Mutating a Minibinder Against an LprI-like Domain Protein

The target was a lysozyme inhibitor LprI-like N-terminal domain-containing protein from Pseudomonadota, or possibly one domain of it.

Target sequence: MKFRHLLAVLLIVPPLAHATSFDCKKASTFVEKAICANPLLGKLDDALTDNYKGMLATDLGDGGTSLKKEQRAWLAQRNKCTTEKCLIDLYRKRVDDVCDAPVVTGIHAACVQSSDIN

The starting design was a 91-residue minibinder: NEVEVTIEIIREDGRIFIIVIFRLKERLKDLLIRLIRRYIPSPGRKMLIFYAEGPDGEANVILKVEMEDSDEELERLLREVREVVEAFRAA

Structure prediction before any mutation:
Amino acid sequence: MKFRHLLAVLLIVPPLAHATSFDCKKASTFVEKAICANPLLGKLDDALTDNYKGMLATDLGDGGTSLKKEQRAWLAQRNKCTTEKCLIDLYRKRVDDVCDAPVVTGIHAACVQSSDIN
Amino acid sequence: NEVEVTIEIIREDGRIFIIVIFRLKERLKDLLIRLIRRYIPSPGRKMLIFYAEGPDGEANVILKVEMEDSDEELERLLREVREVVEAFRAA
């Protein structure tokens, strides 16, 4: 048995995957894998999550019922994407649009604008 | 630039909840929000920023942070808040 059987494995450490809306260790679909692998999509997902949670923490007048329904519908639309361009375009629009929900108090979420994400 | 700061800290169930309220001129709120995002990193924290515009050109910017209960983490956050205030006042 030669000492050359020692496995010197060069571990290629993948980029640290960041998505705040789901666990990247469990990513199984094209959409989920693309979000975890593309740093821009990770940043867009983080921004959407922050904007969505910020809006839900305001007084929306219906307890957030309409916004939650819109988000479920948007997620269904997102999951139909087959390209990264589709995902980027949908995310940039949704990051901004989620903040259009009407608030009934004078307290507003300080939303991240999609144009500031690169 | 002038800013008044109020900080509330609650420790509960192994978590720290911090509310930082900045009172400032409304026309400067976007600058402050950009400085918060620049100087206070979000990894390891749940961070949300709100604003309320009032009369007479005043606004409150409200930073809510939730993180693991650690004296070291709290001290780091408070130092970062001080850095934001210093940068804002110097701008």

Every structure and binding outcome described here was computed, and none was measured in an assay.

The binder's third strand paired with the target through backbone hydrogen bonds, from I49 to target A110 and from Y51 to target H108. Between them, binder F50 lay against target G54, A57, T58 and I107 through A109, while binder A52 met target I107. From the binder's first helix, I33 touched target A110, and R37 hydrogen-bonded to that alanine's backbone and rested on target V112. Each mutant was compared with the working design, the best found up to that point.

1. R37M+A52N was predicted to impair binding severely. Methionine could not make the hydrogen bond from binder R37 to the target A110 backbone, and asparagine put a larger, polar group where binder A52 had met the hydrophobic target I107. The mutant had no reliable placement on the target, and either mutation could have been responsible.

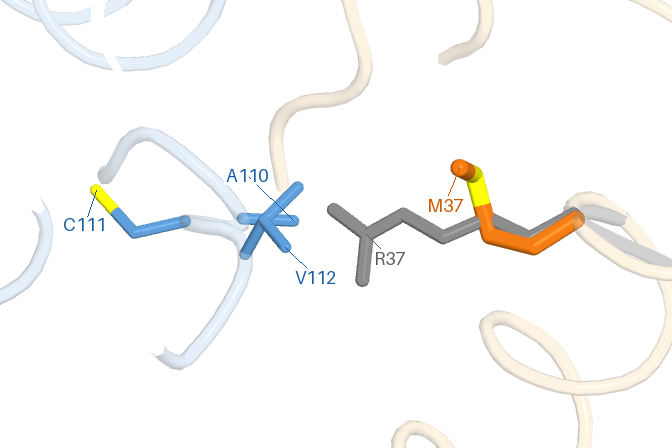
R37M laid onto the earlier pose near target A110, C111 and V112, with the old side chain gray, the new one orange and target residues blue. Only one of the repeated predictions is pictured each time, with dashes for its possible hydrogen bonds; some don't hold up in repeat predictions, and the text doesn't count them.

2. As a variant of the working design, I49F was predicted to be a much weaker binder. On strand 3, I49 had both hydrogen-bonded to target A110 and packed against it. With phenylalanine, no dependable pose emerged. The compact, strand-favoring isoleucine may have suited this spot better than a broad ring.

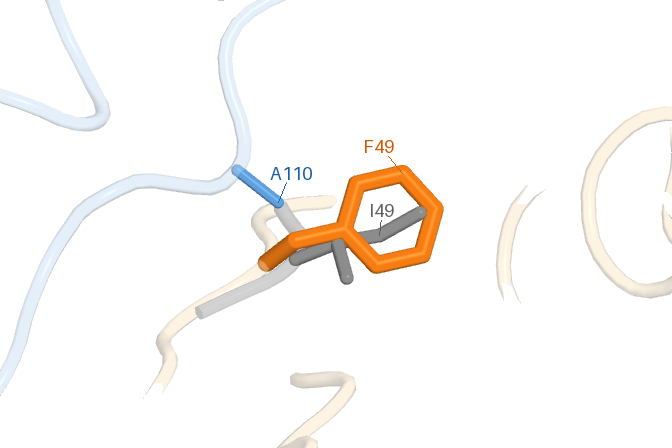
I49F laid onto the earlier pose beside target A110.

3. For L48R+Y51A, the computed call was that binding went sharply down. Binder L48 had only grazed target D50 and G54, but binder Y51 had covered target H108, A109 and A110. Alanine could in principle keep the backbone hydrogen bond, though little of that packing. Losing the ring plausibly contributed to the lack of a settled pose, but the arginine could not be cleared of blame.

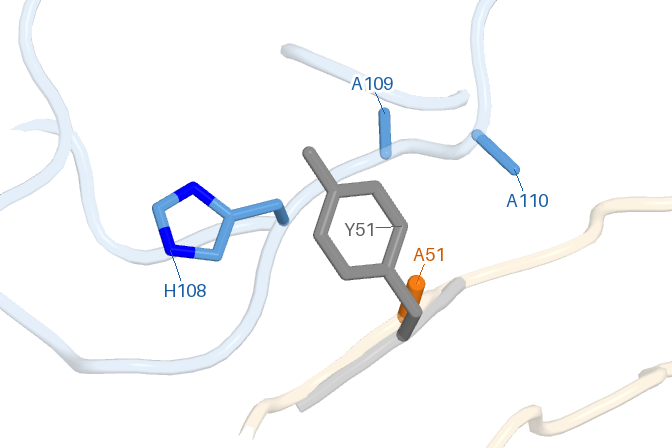
Y51A laid onto the earlier pose near target H108, A109 and A110.

4. M47K+I49F+A52Q, when placed in the working design, shifted predicted binding unfavorably. All three lay on strand 3. Binder F49 kept the hydrogen bond and packing with target A110, binder Q52 still met target I107, and position 47 had no steady contact with either side chain. Phenylalanine could therefore be accommodated at 49 in this setting, and the contacts did not explain the decline.

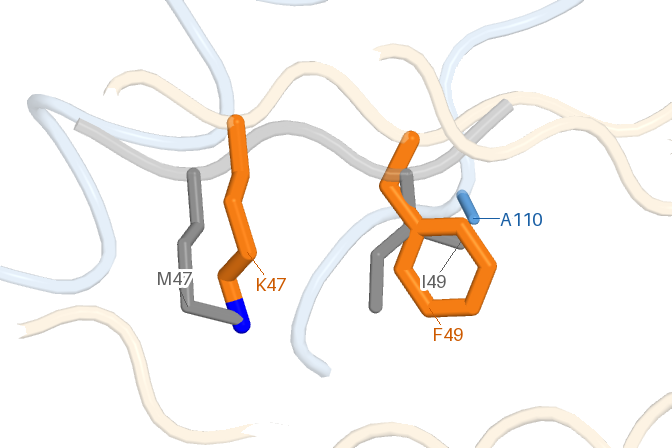
I49F and M47K, with target A110.

5. F50Y was a predicted impairment on the target. The new tyrosine kept contact with target T58, I107, H108 and A109 but lost G54 and A57 on the target helix. Its added hydroxyl may have been a poor match for that small, largely nonpolar patch.

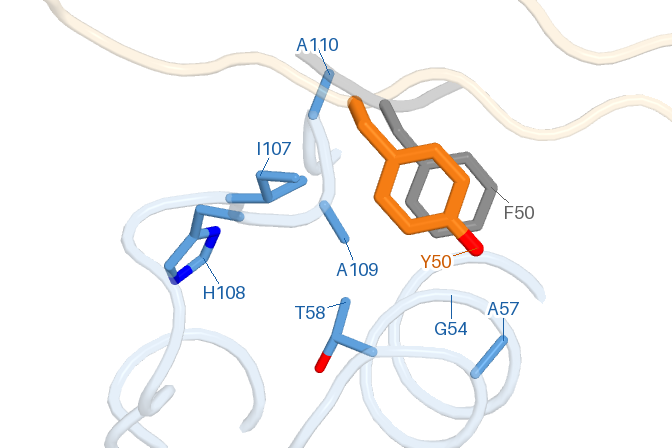
F50Y among target G54, A57, T58 and I107 through A110.

6. R34V+L48I+A52L was predicted to weaken binding greatly. Binder R34, on helix 1, had made no steady contact, and binder L48 had only brushed the target. At 52, leucine added bulk where alanine had met target I107. No convincing complex was modelled, and the three effects could not be separated.

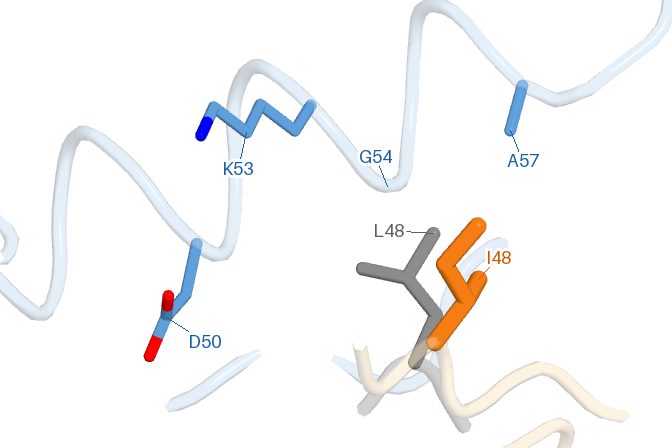
L48I near target D50, K53, G54 and A57.

7. As a variant of the working design, L48E was predicted to bind about equally well. Leucine's faint contact with target D50 and G54 gave way to glutamate's faint contact with target A57. The position apparently lay far enough toward the rim to accept a charge. With no gain, leucine stayed.

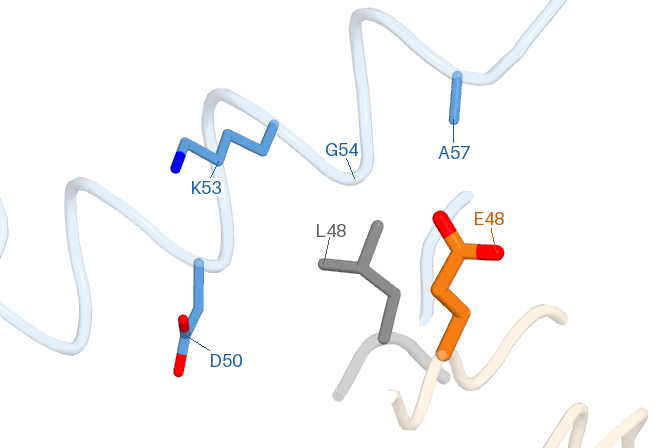
L48E near target D50, K53, G54 and A57.

8. For K46N, the computed call was that binding went up. Neither lysine nor asparagine at this strand 3 position touched the target steadily, so the contacts offered no explanation, although removing a positive charge might have helped indirectly. K46N entered the working design.

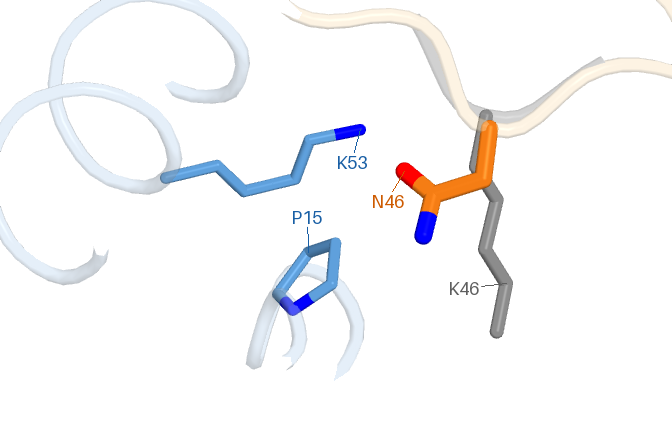
K46N with target P15 and K53, the old binder laid onto the new pose.

9. L24Q+E68P, when placed in the working design, shifted predicted binding favorably. Both positions lay in binder loops, without steady target contact before or after. Glutamine can suit an exposed site better than leucine, and proline can stiffen a loop, so any benefit may have come through the binder's own fold. Both were kept, their separate shares unknown.

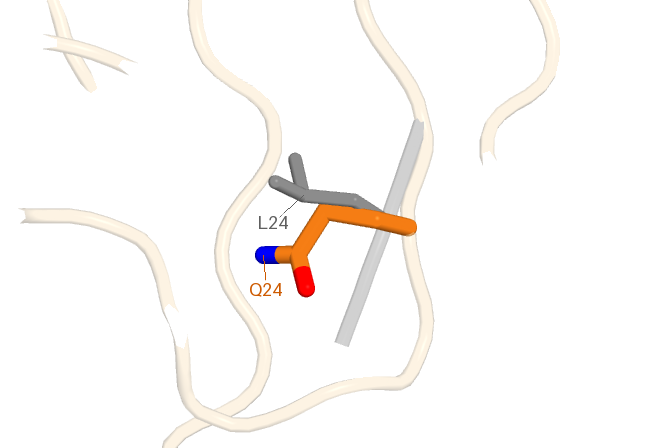
L24Q, with no target residue close enough to be drawn.

10. I33L+A52P was a severe predicted impairment on the target. Binder I33 had rested on target A110, while binder A52 by now only skimmed target G106 and I107. Proline lacks a backbone NH and tends to distort strands, making it the likelier reason that no reliable pose was found. Neither mutation was tested alone.

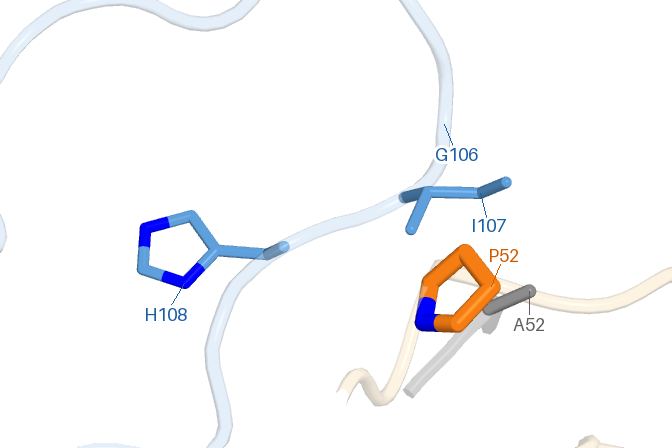
A52P laid onto the earlier pose near target G106, I107 and H108.

11. E2S+I33N+E58T was predicted to improve binding. Binder positions 2, in a loop, and 58, on strand 4, made no steady contact before or after. Binder N33 still packed on target A110 and added hydrogen bonds to the backbones of target A110 and C111, which isoleucine's side chain could not form. Binder R37 gained a salt bridge to target D50, while binder L48 lost target G54 and binder F50 lost target G54 and A109. The new polar contacts plausibly outweighed the lost packing, though the gain belonged to the three mutations together. All were carried forward.

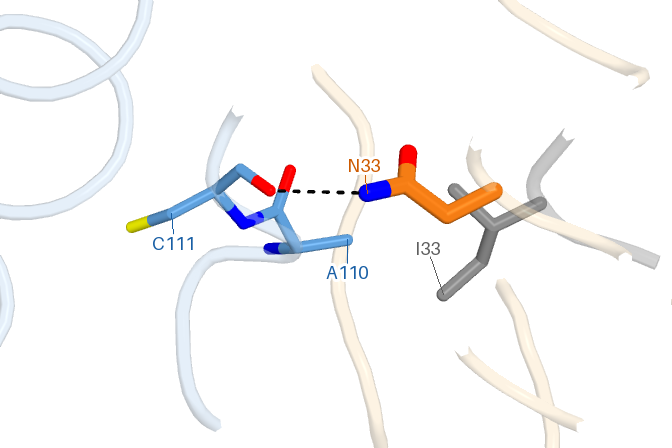
I33N beside target A110 and C111.

12. As a variant of the working design, R37F was predicted to be a far weaker binder. The arginine had formed a salt bridge with target D50, hydrogen-bonded to the target A110 backbone and lain against target V112. Phenylalanine could offer packing but neither polar interaction, which probably explained why the mutant found no settled position.

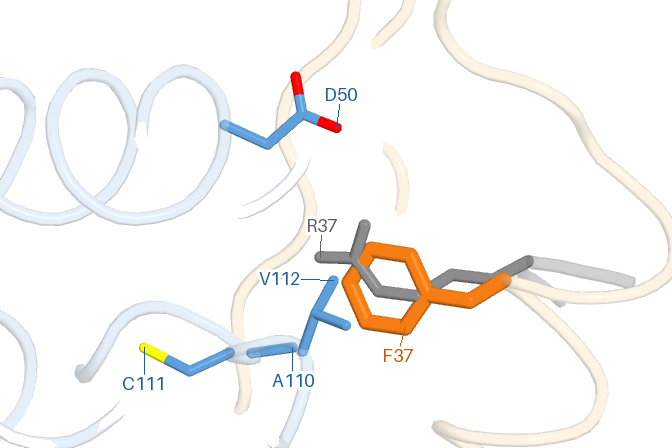
R37F near target D50, A110, C111 and V112.

13. For L48I, the computed call was that binding went steeply down. Leucine now packed against target K53, and isoleucine did too, but binder F50 lost its contact with target H108. Branching close to the backbone, absent in leucine and the previously tolerated glutamate, may have disturbed how the strand sat. The small change in contacts did not fully account for so large a drop.

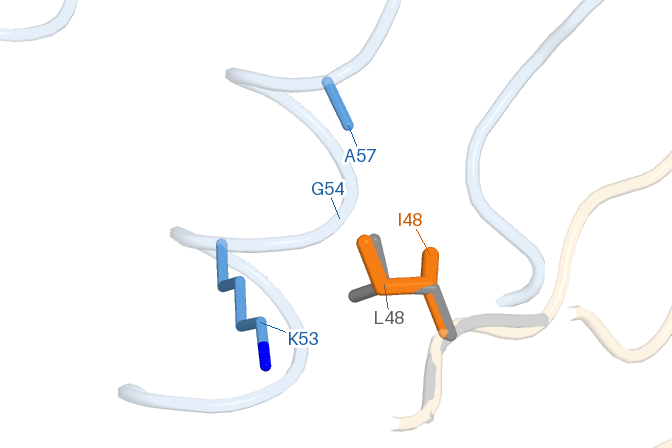
L48I with target K53, G54 and A57, the old binder laid onto the new pose.

14. R34M+L48K+E53Q, when placed in the working design, shifted predicted binding very unfavorably. Binder R34 had lightly touched target D116, and binder E53 had extended the strand pairing with a backbone hydrogen bond to target G106. Lysine at 48 would have brought a like charge toward target K53, but without a trustworthy pose or separate tests, repulsion remained a conjecture.

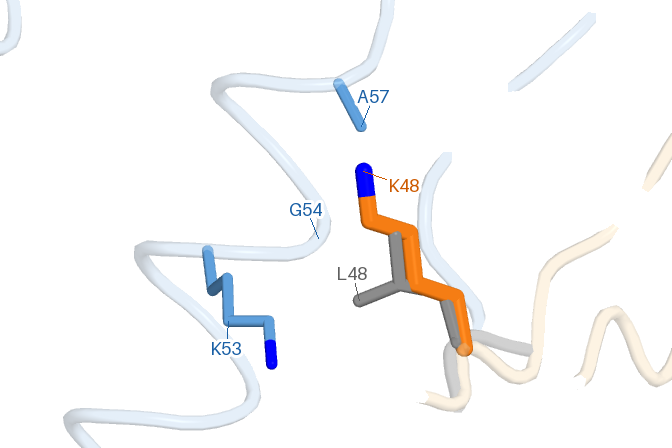
L48K laid onto the earlier pose near target K53, G54 and A57.

15. R37M was a major predicted impairment on the target. Methionine is long and flexible like arginine, but could supply neither the salt bridge to target D50 nor the hydrogen bond to target A110. As with phenylalanine, no dependable pose remained, suggesting that the position needed arginine's charged, hydrogen-bonding tip.

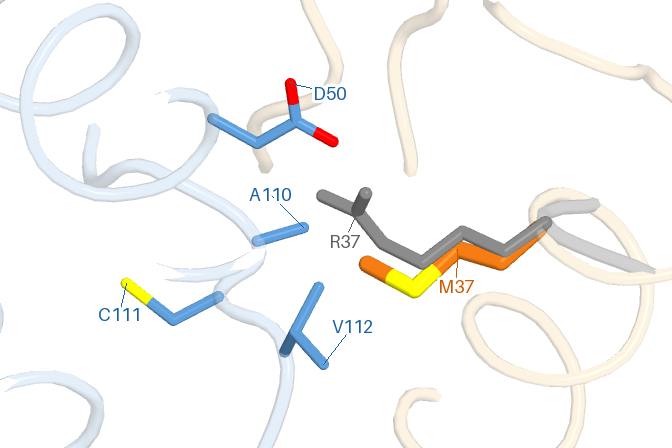
R37M laid onto the earlier pose near target D50, A110, C111 and V112.

16. N33I+M47V was predicted to impair binding. Isoleucine at 33 still touched target A110 but gave up the hydrogen bonds to target A110 and C111, and binder R37 lost its salt bridge to target D50 and its packing on target V112. Added packing of binder F50 on target A109, and of binder Y51 on target H108 and A109, did not compensate. Position 47 stayed out of steady contact, so the result supported a role for N33 without isolating it.

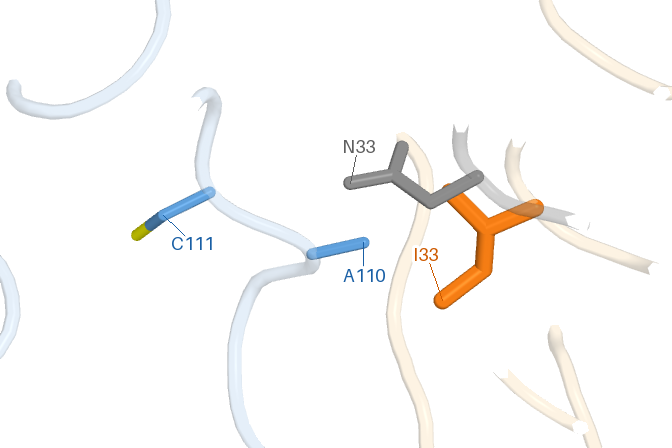
N33I beside target A110 and C111.

The best design overall was mutant 11, which carried E2S+L24Q+I33N+K46N+E58T+E68P. It was predicted to bind far better than the starting design, with a confidently modelled interface.

Final sequence: NSVEVTIEIIREDGRIFIIVIFRQKERLKDLLNRLIRRYIPSPGRNMLIFYAEGPDGTANVILKVEMPDSDEELERLLREVREVVEAFRAA

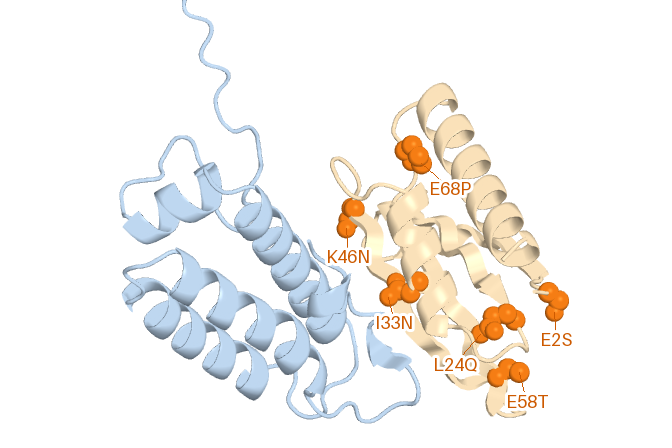
The final complex, with the target pale blue, the binder pale orange and the side chains that differ from the start as orange spheres.

For this target, the predictions favored a binder strand whose backbone paired with target A110, H108 and G106 through binder positions 49, 51 and 53. Along it, they preferred isoleucine at 49 and phenylalanine at 50, the latter lying against target A57, T58, I107 and H108. Tyrosine at 51 and a small alanine at 52 were worth retaining, although their replacements were tested only in combinations. Leucine served at 48, where glutamate was tolerated in the starting design. From the binder's helix, the predictions favored polar side chains: arginine at 37 to reach target D50 and the A110 backbone, and probably asparagine at 33 to bond with the backbone of target A110 and C111. Changes outside the steady contacts also improved predicted binding.

The substitutions to avoid, on the same predictions, were hydrophobic residues at 37, phenylalanine at 49, tyrosine at 50 and isoleucine at 48. Positive charge at 48, loss of the ring at 51, and larger residues or proline at 52 were also suspect, on less direct evidence.